# Changes to an antibody Fv against a DUF3126 domain-containing protein

The target is a DUF3126 domain-containing protein from Alphaproteobacteria.

Target sequence: MNASDTAKVQRYLRQRFGNNKLSIARRENKEDSADLMLEDEFIGVVFQDNEDGETCYHVQISILEEDLDDTV

Starting Fv, numbered sequentially along each chain: VH: QVQLVQSGAEVKKPGASVKVSCKASGYTFTDYDMHWVRQAPGQGLEWMGYIDPKKDKTKYAQNFQDRVTMTRDTSISTAYMELSRLRSDDTAVYYCARLLQPKKPDPREYWGQGTTVTVSS VL: DIVMSQSPSSLSASVGDRVTITCKSSQSVYLDWREEEALAWYQQKPGKSPKLLIYWADVLLSGVPDRFSGSGSGTDFTLTISSLQPEDFATYYCQQLKDGYTFGQGTKLEIK

The two are predicted to dock like this:
Amino acid sequence: MNASDTAKVQRYLRQRFGNNKLSIARRENKEDSADLMLEDEFIGVVFQDNEDGETCYHVQISILEEDLDDTV
Amino acid sequence: QVQLVQSGAEVKKPGASVKVSCKASGYTFTDYDMHWVRQAPGQGLEWMGYIDPKKDKTKYAQNFQDRVTMTRDTSISTAYMELSRLRSDDTAVYYCARLLQPKKPDPREYWGQGTTVTVSS
Amino acid sequence: DIVMSQSPSSLSASVGDRVTITCKSSQSVYLDWREEEALAWYQQKPGKSPKLLIYWADVLLSGVPDRFSGSGSGTDFTLTISSLQPEDFATYYCQQLKDGYTFGQGTKLEIK
């Protein structure tokens, strides 16, 4: 993902979720994806999908069972 | 400046226990796991486990599950590793380390100076 | 437990040589939720703590010379030194960090 696309997606996510601590960090070894960060923690992957000449973005946030609180 | 300072060398007899301390400075102690890694003379690196100091949760390597206890005191930013029922092949240098974490953006690692534990009759 | 096997156990080489060290894991070290290979390479010199060289299988840590490179995926990984320098004679370890942080047994690289 180039710097311009990254900045636009970051702005959209910050506005959509109301959280200015969200950021997108470039992945050094992957051109079609980036890290979604909350402050200093990795929370997911942003994928750039250019299929059929149209661009869209997929955000994958994986929730691990070990991260869940055992109490309700 | 991140620094991990370990307790001094120990000489122990078989069957005893040893507790090594690791005092962290230069970063927020509760934000990162603390790992313990040992190395016997002339041998490779052996990962022992880690503690999450915020949640007080541990994960131990299978070979140490029965004998190791990792604890911490967050008020003094200090991690501890205790190894019980010592035997001569536990003679090694024991390191604490803040290692790479998949959830953290900073790939930098920091290692303590090592603590020599000698187990002899 | 994920077992890490390195090959060779020791290696003699000359300054300027290209060196390849391999590492094989007993199961895949790919982290689906991270979308990365959870594999690192370390250098250790006698009397010193280990030094991280490469993480995510192929990402060079800042300050590490670019003659070092990593490759591989799944279970099979390679560390390459393209032109060996005098300071590169050391022991090298691979490490998986998918399930615990287990190390390979090490590869000792000696001057010929």

All structures and binding outcomes here are computed predictions, and none has been measured.

## Heavy-chain P102T

Heavy-chain Pro102, in CDR-H3, only grazes the target's Phe42. With threonine in its place, the variant scores below the parent sequence, which at this point is the starting Fv, and is dropped. Its modelled complex is too uncertain to interpret, so contacts cannot explain the loss.

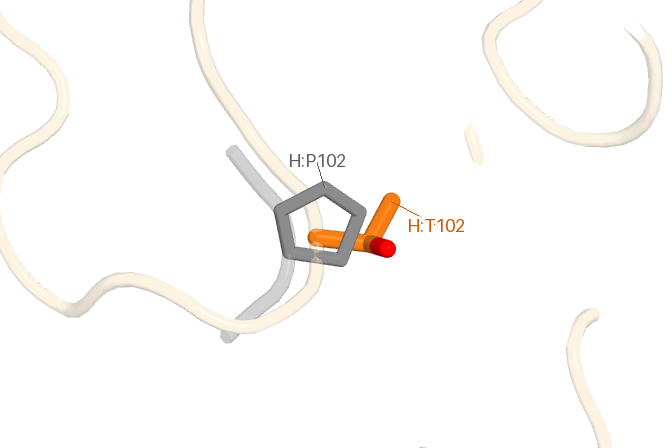
Heavy-chain P102T, with the old side chain gray and the new one orange; target residues, blue in close-ups, are too distant to appear here. Throughout, dashed lines are the polar contacts of just the one model drawn; a bond that most other predictions lack is treated as absent in the text.

## Heavy-chain K103F

Heavy-chain Lys103, in CDR-H3, hydrogen-bonds backbone to backbone with the target's Phe42 and forms a salt bridge with its Asp67. The phenylalanine variant scores far below the parent sequence and is discarded. It cannot be placed reliably on the target, but losing the positive charge is a plausible cause, since an aromatic ring cannot replace a salt bridge.

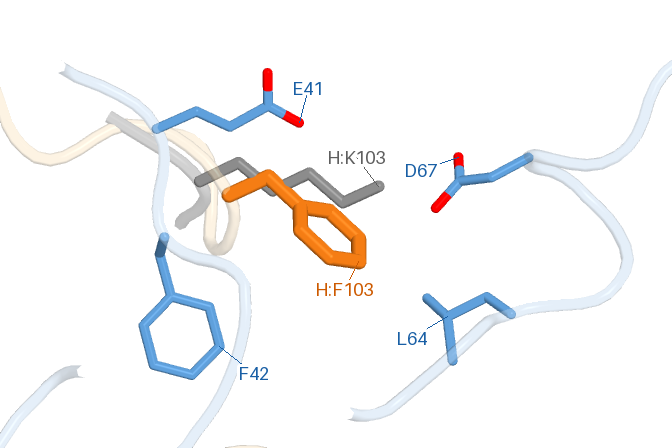
Heavy-chain K103F beside target Glu41, Phe42, Leu64 and Asp67.

## Light-chain R34K

Light-chain Arg34, in CDR-L1, forms a salt bridge with target Asp35 and rests against Phe42. Its backbone hydrogen-bonds to target Arg27, whose like charge lies close by. Lysine scores about level with the parent sequence, so arginine stays. Lysine reproduces these contacts, although neighbouring light-chain Glu35 leaves target Val45. Either positive side chain seems able to serve here.

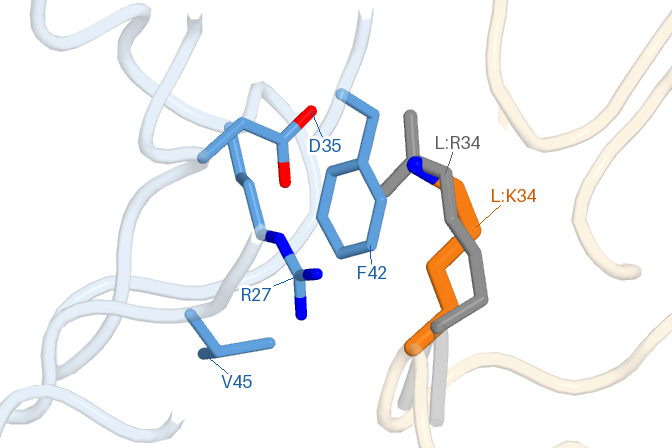
Light-chain R34K with target Arg27, Asp35, Phe42 and Val45.

## Heavy-chain K57R

Heavy-chain Lys57, in CDR-H2, has no consistent contact with the target. Changing it to arginine makes little difference to the score, and lysine is retained. The arginine only brushes target Glu66, probably too lightly to matter.

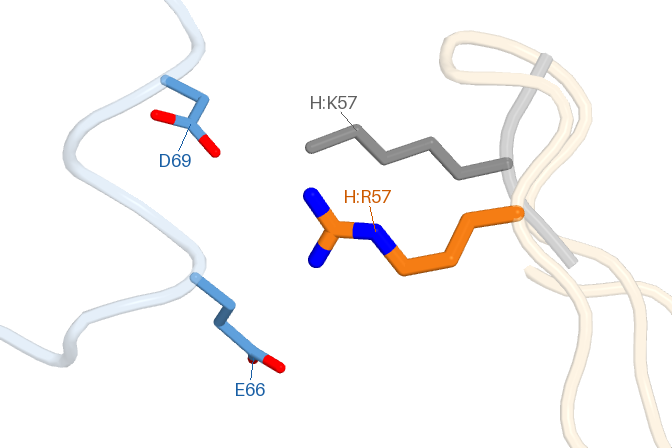
Heavy-chain K57R near target Glu66 and Asp69.

## Light-chain E35N

Light-chain Glu35, in CDR-L1, lies against the target's Val45 and Phe47, and its backbone hydrogen-bonds to target Arg27. The asparagine variant scores above the parent sequence and replaces it.

Asn35 hydrogen-bonds to target Arg27, makes a backbone hydrogen bond to Lys30, and nestles against Arg27, Lys30 and Phe47. Light-chain Glu36 meanwhile stops packing against Arg27. A neutral amide may suit this partly hydrophobic site because it can hydrogen-bond without the cost of shielding a charge from water.

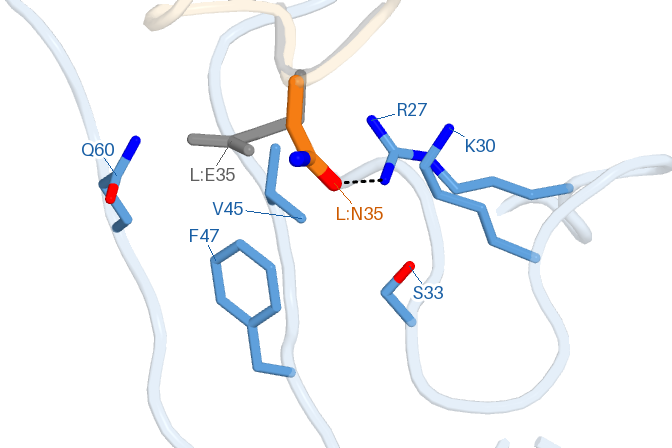
Light-chain E35N among target Arg27, Lys30, Val45 and Phe47.

## Light-chain V59W

Light-chain Val59, in CDR-L2, sits against Glu28 and Asn29 in a target loop. Tryptophan here scores below the parent sequence and is not kept. The ring contacts target Arg27 and Asn29, while light-chain Glu36 loses a hydrogen bond to Asn29. So bulky a group may disturb the fit against this polar loop.

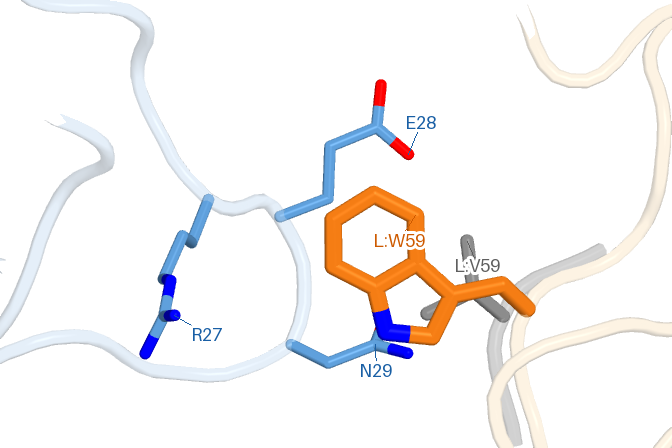
Light-chain V59W beside target Arg27, Glu28 and Asn29.

## Light-chain N35T

Light-chain Asn35 hydrogen-bonds with target Arg27 and Lys30 and touches Phe47. Replacing it with threonine leaves the score essentially unchanged, and asparagine remains.

Thr35 keeps only a hydrogen bond to Arg27. Contacts with target Asn29 also shift, as light-chain Asp58 engages it more and light-chain Glu36 and Val59 let go. The tolerance for lost packing suggests that being neutral and polar matters more at position 35 than an exact fit.

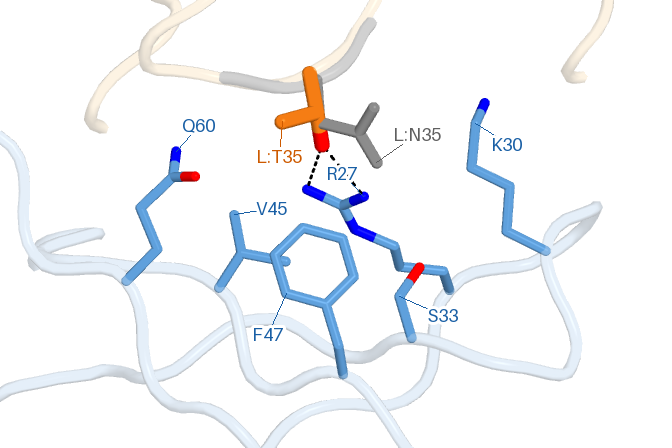
Light-chain N35T among target Arg27, Lys30, Val45 and Phe47.

## Heavy-chain P102L

Heavy-chain Pro102, with its glancing contact to target Phe42, now becomes leucine. This variant scores above the parent sequence, and the change is carried forward with light-chain E35N.

Leu102 makes no lasting contact with the target, so the contacts do not explain the gain. An effect on the shape of CDR-H3 is possible. Simply removing proline is unlikely to be enough, because threonine at this position lowers the score.

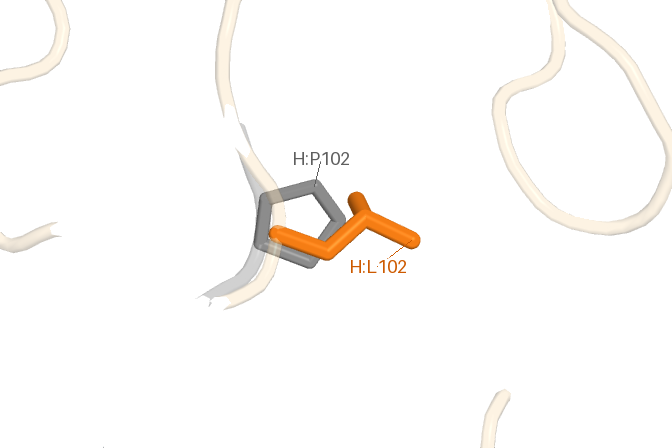
Heavy-chain P102L, with no target residue near enough to show.

## Heavy-chain P105R

Heavy-chain Pro105, also in CDR-H3, rests on the target's Met37 and Asp40. With arginine here, the variant scores above the parent sequence and becomes the new parent.

Arg105 lies along target Ala25, Asp35 and Met37, hydrogen-bonds to the backbone of Arg26, and forms a salt bridge with Asp35. Light-chain Asn35 also gains a backbone hydrogen bond to target Arg27. The likely advantage is that arginine combines a long stem for packing with a charged, hydrogen-bonding tip that proline lacks.

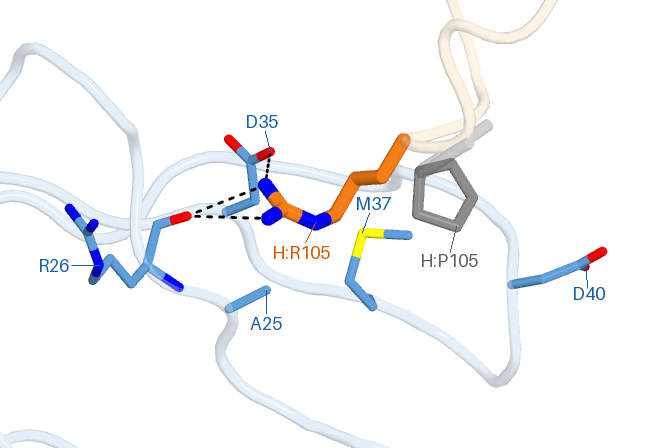
Heavy-chain P105R with target Ala25, Arg26, Asp35, Met37 and Asp40.

## Light-chain R34F

Light-chain Arg34 still pairs with target Asp35, touches Phe42 and bonds through its backbone to Arg27. Phenylalanine in its place scores far below the parent sequence and is rejected.

The ring preserves the Phe42 contact and backbone bond, but the salt bridge disappears. Light-chain Asn35 also loses packing and a hydrogen bond with target Arg27. Removing the like charge near Arg27 does not compensate, nor does a new salt bridge from heavy-chain Lys57 to target Asp70. Since lysine is tolerated at position 34, a positive charge facing Asp35 appears to be the key feature.

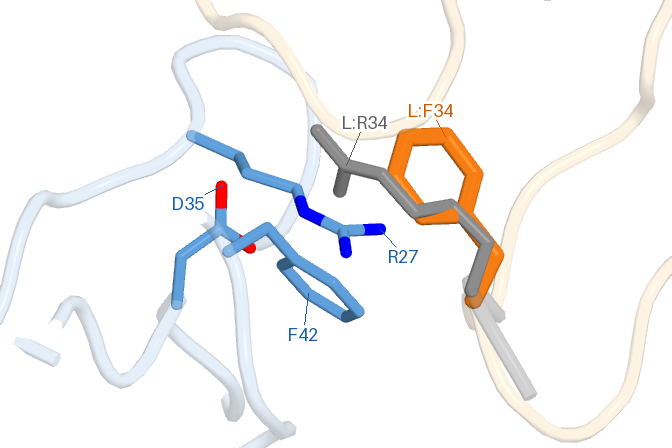
Light-chain R34F beside target Arg27, Asp35 and Phe42.

## Heavy-chain K57R in the current parent sequence

Heavy-chain Lys57 now lightly touches target Glu66, and it is again changed to arginine. The variant scores on a par with the parent sequence and is not adopted. Arg57 packs against Glu66, forms a salt bridge with it and hydrogen-bonds to its backbone, while heavy-chain Arg105 loses packing against target Asp35. These effects may cancel, or the new polar contacts may offer little over contacts with water.

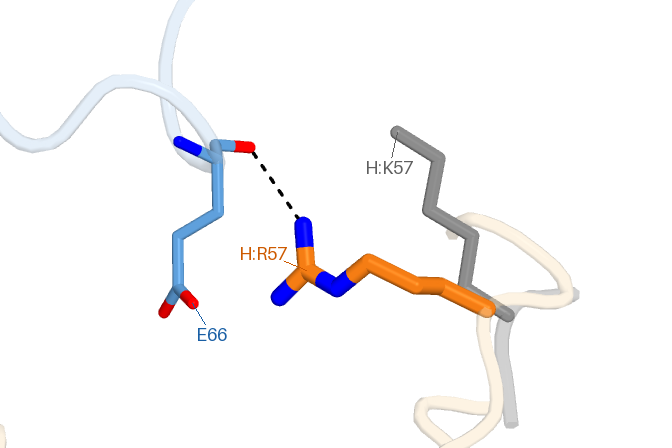
Heavy-chain K57R next to target Glu66.

## Light-chain N35I

Light-chain Asn35 now hydrogen-bonds to target Arg27 through both backbone and side chain, and lies against Arg27, Lys30 and Phe47. An isoleucine variant scores below the parent sequence, so asparagine stays.

Ile35 retains the backbone bond and contacts target Val45 and Phe47. Light-chain Glu36 gains packing against target Arg27, and heavy-chain Arg105 loses packing against target Asp35. A purely hydrocarbon side chain may be a poor match for a site bordered by charged residues.

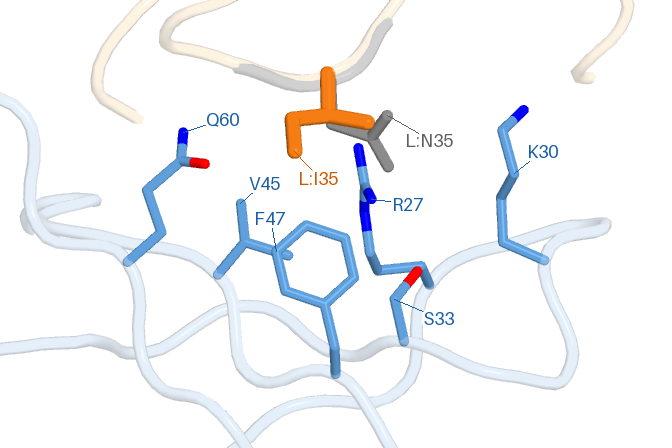
Light-chain N35I among target Arg27, Lys30, Val45 and Phe47.

## Heavy-chain K103R

Heavy-chain Lys103, which bonds to the backbone of target Phe42 and pairs with Asp67, becomes arginine. The score is about the same, and the parent sequence stands. Arginine preserves both interactions. Set beside the large loss with phenylalanine, this suggests that the position needs a positive charge but accepts either shape.

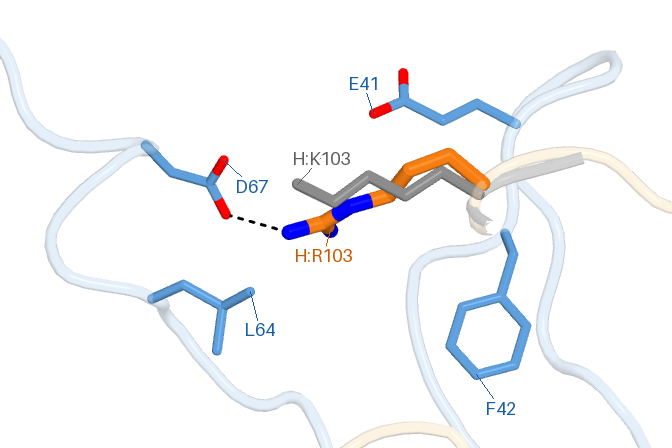
Heavy-chain K103R beside target Glu41, Phe42, Leu64 and Asp67.

## Light-chain D58G

Light-chain Asp58, in CDR-L2, touches target Asn29 and hydrogen-bonds to it through backbone and side chain. Glycine scores roughly even with the parent sequence and is not carried forward. Gly58 has no stable target contact, and light-chain Asn35 loses its backbone bond to target Arg27. The bonds from Asp58 to Asn29 therefore seem to add little to predicted binding.

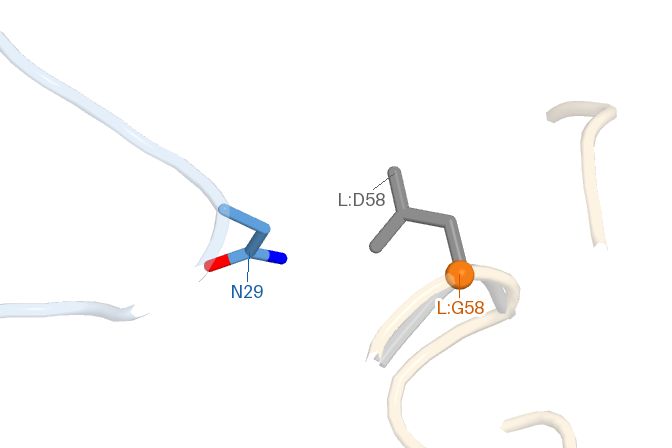
Light-chain D58G next to target Asn29.

## Light-chain W33V

Light-chain Trp33, in CDR-L1, covers the target's Phe42 and Leu64. When it is changed to valine, the variant scores far below the parent sequence and is set aside.

Val33 reaches only target Ser62. Other contacts go too, including the salt bridge from heavy-chain Lys104 to target Asp40 and the packing of heavy-chain Arg105 against target Asp35. Valine is probably too small to cover the hydrophobic patch, and the large ring may also help position the rest of the interface.

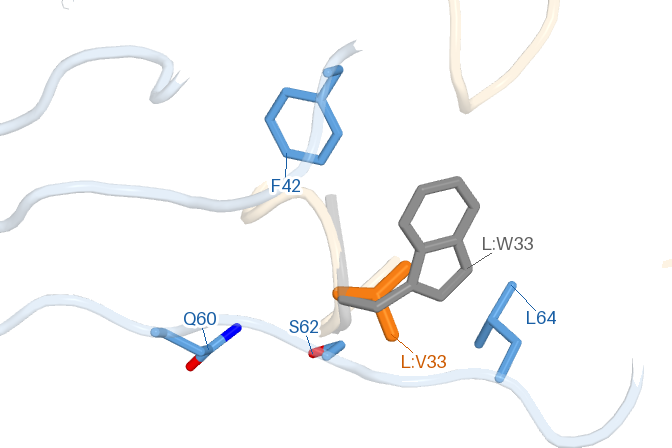
Light-chain W33V with target Phe42, Gln60, Ser62 and Leu64.

## Light-chain V59L

In the current parent sequence, light-chain Val59 contacts target Glu28. A leucine variant scores much the same, so valine is retained. Leu59 touches target Arg27 instead, and light-chain Arg34 and Asn35 lose their backbone bonds to that residue. Asn35 gains contacts with target Ser33 and Val45, while light-chain Glu36 nears the like charge of target Asp35. The site appears to accommodate a modest increase in size, though not tryptophan.

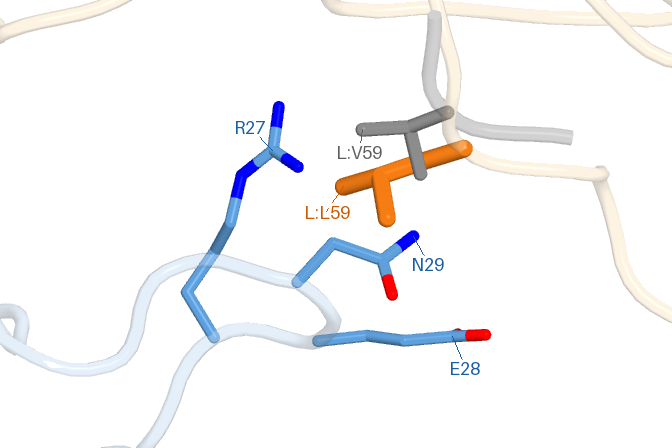
Light-chain V59L beside target Arg27, Glu28 and Asn29.

## Light-chain N35Q

Light-chain Asn35, bonded to target Arg27 and touching Lys30 and Phe47, is lengthened to glutamine. The variant scores about level with the parent sequence, which stays in place.

Gln35 keeps the backbone bond to Arg27 and rests on target Val45 and Phe47, while heavy-chain Arg105 loses packing against target Asp35. Isoleucine gives the same contacts at position 35 yet lowers the score, so those contacts do not explain the difference. A preference for neutral, polar side chains would fit every residue tried here.

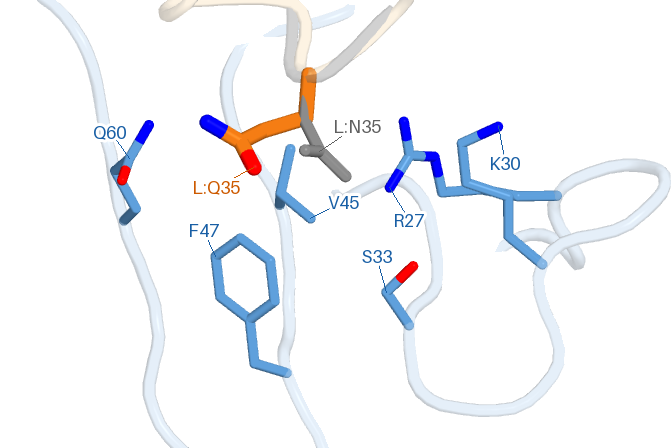
Light-chain N35Q among target Arg27, Lys30, Val45 and Phe47.

## Heavy-chain P102L/P105R with light-chain E35N

The best design overall combines heavy-chain P102L/P105R with light-chain E35N. It scores far above the starting Fv, and its interface is predicted with moderate confidence.

Final sequence: VH: QVQLVQSGAEVKKPGASVKVSCKASGYTFTDYDMHWVRQAPGQGLEWMGYIDPKKDKTKYAQNFQDRVTMTRDTSISTAYMELSRLRSDDTAVYYCARLLQLKKRDPREYWGQGTTVTVSS VL: DIVMSQSPSSLSASVGDRVTITCKSSQSVYLDWRNEEALAWYQQKPGKSPKLLIYWADVLLSGVPDRFSGSGSGTDFTLTISSLQPEDFATYYCQQLKDGYTFGQGTKLEIK

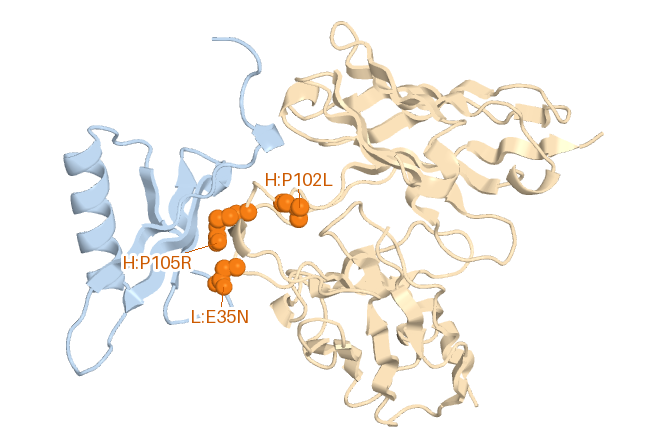
The final complex, with the target pale blue, the binder pale orange and side chains that differ from the start as orange spheres.

## What the predictions favor against this target

The predictions favor positive side chains facing the target's aspartates. Heavy-chain position 103 pairs with Asp67 and light-chain position 34 with Asp35, and each accepts lysine or arginine. Arginine at heavy-chain position 105 also engages Asp35 while packing against target Ala25 and Met37. Heavy-chain Lys104 pairs with target Asp40, though no variant tests it directly.

In CDR-L1, they favor the large aromatic light-chain Trp33 over target Phe42 and Leu64. At light-chain position 35, near target Arg27, they prefer a neutral, polar residue: asparagine, threonine or glutamine. Leucine is favored at heavy-chain position 102 for reasons the contacts do not reveal. Heavy-chain position 57 and light-chain position 58 gain or lose contacts with little effect.

The changes predicted to cost most are phenylalanine in place of the charge at heavy-chain 103 or light-chain 34, and shrinking light-chain Trp33 to valine. The predictions also argue against glutamate or isoleucine at light-chain 35, tryptophan at light-chain 59 and threonine at heavy-chain 102.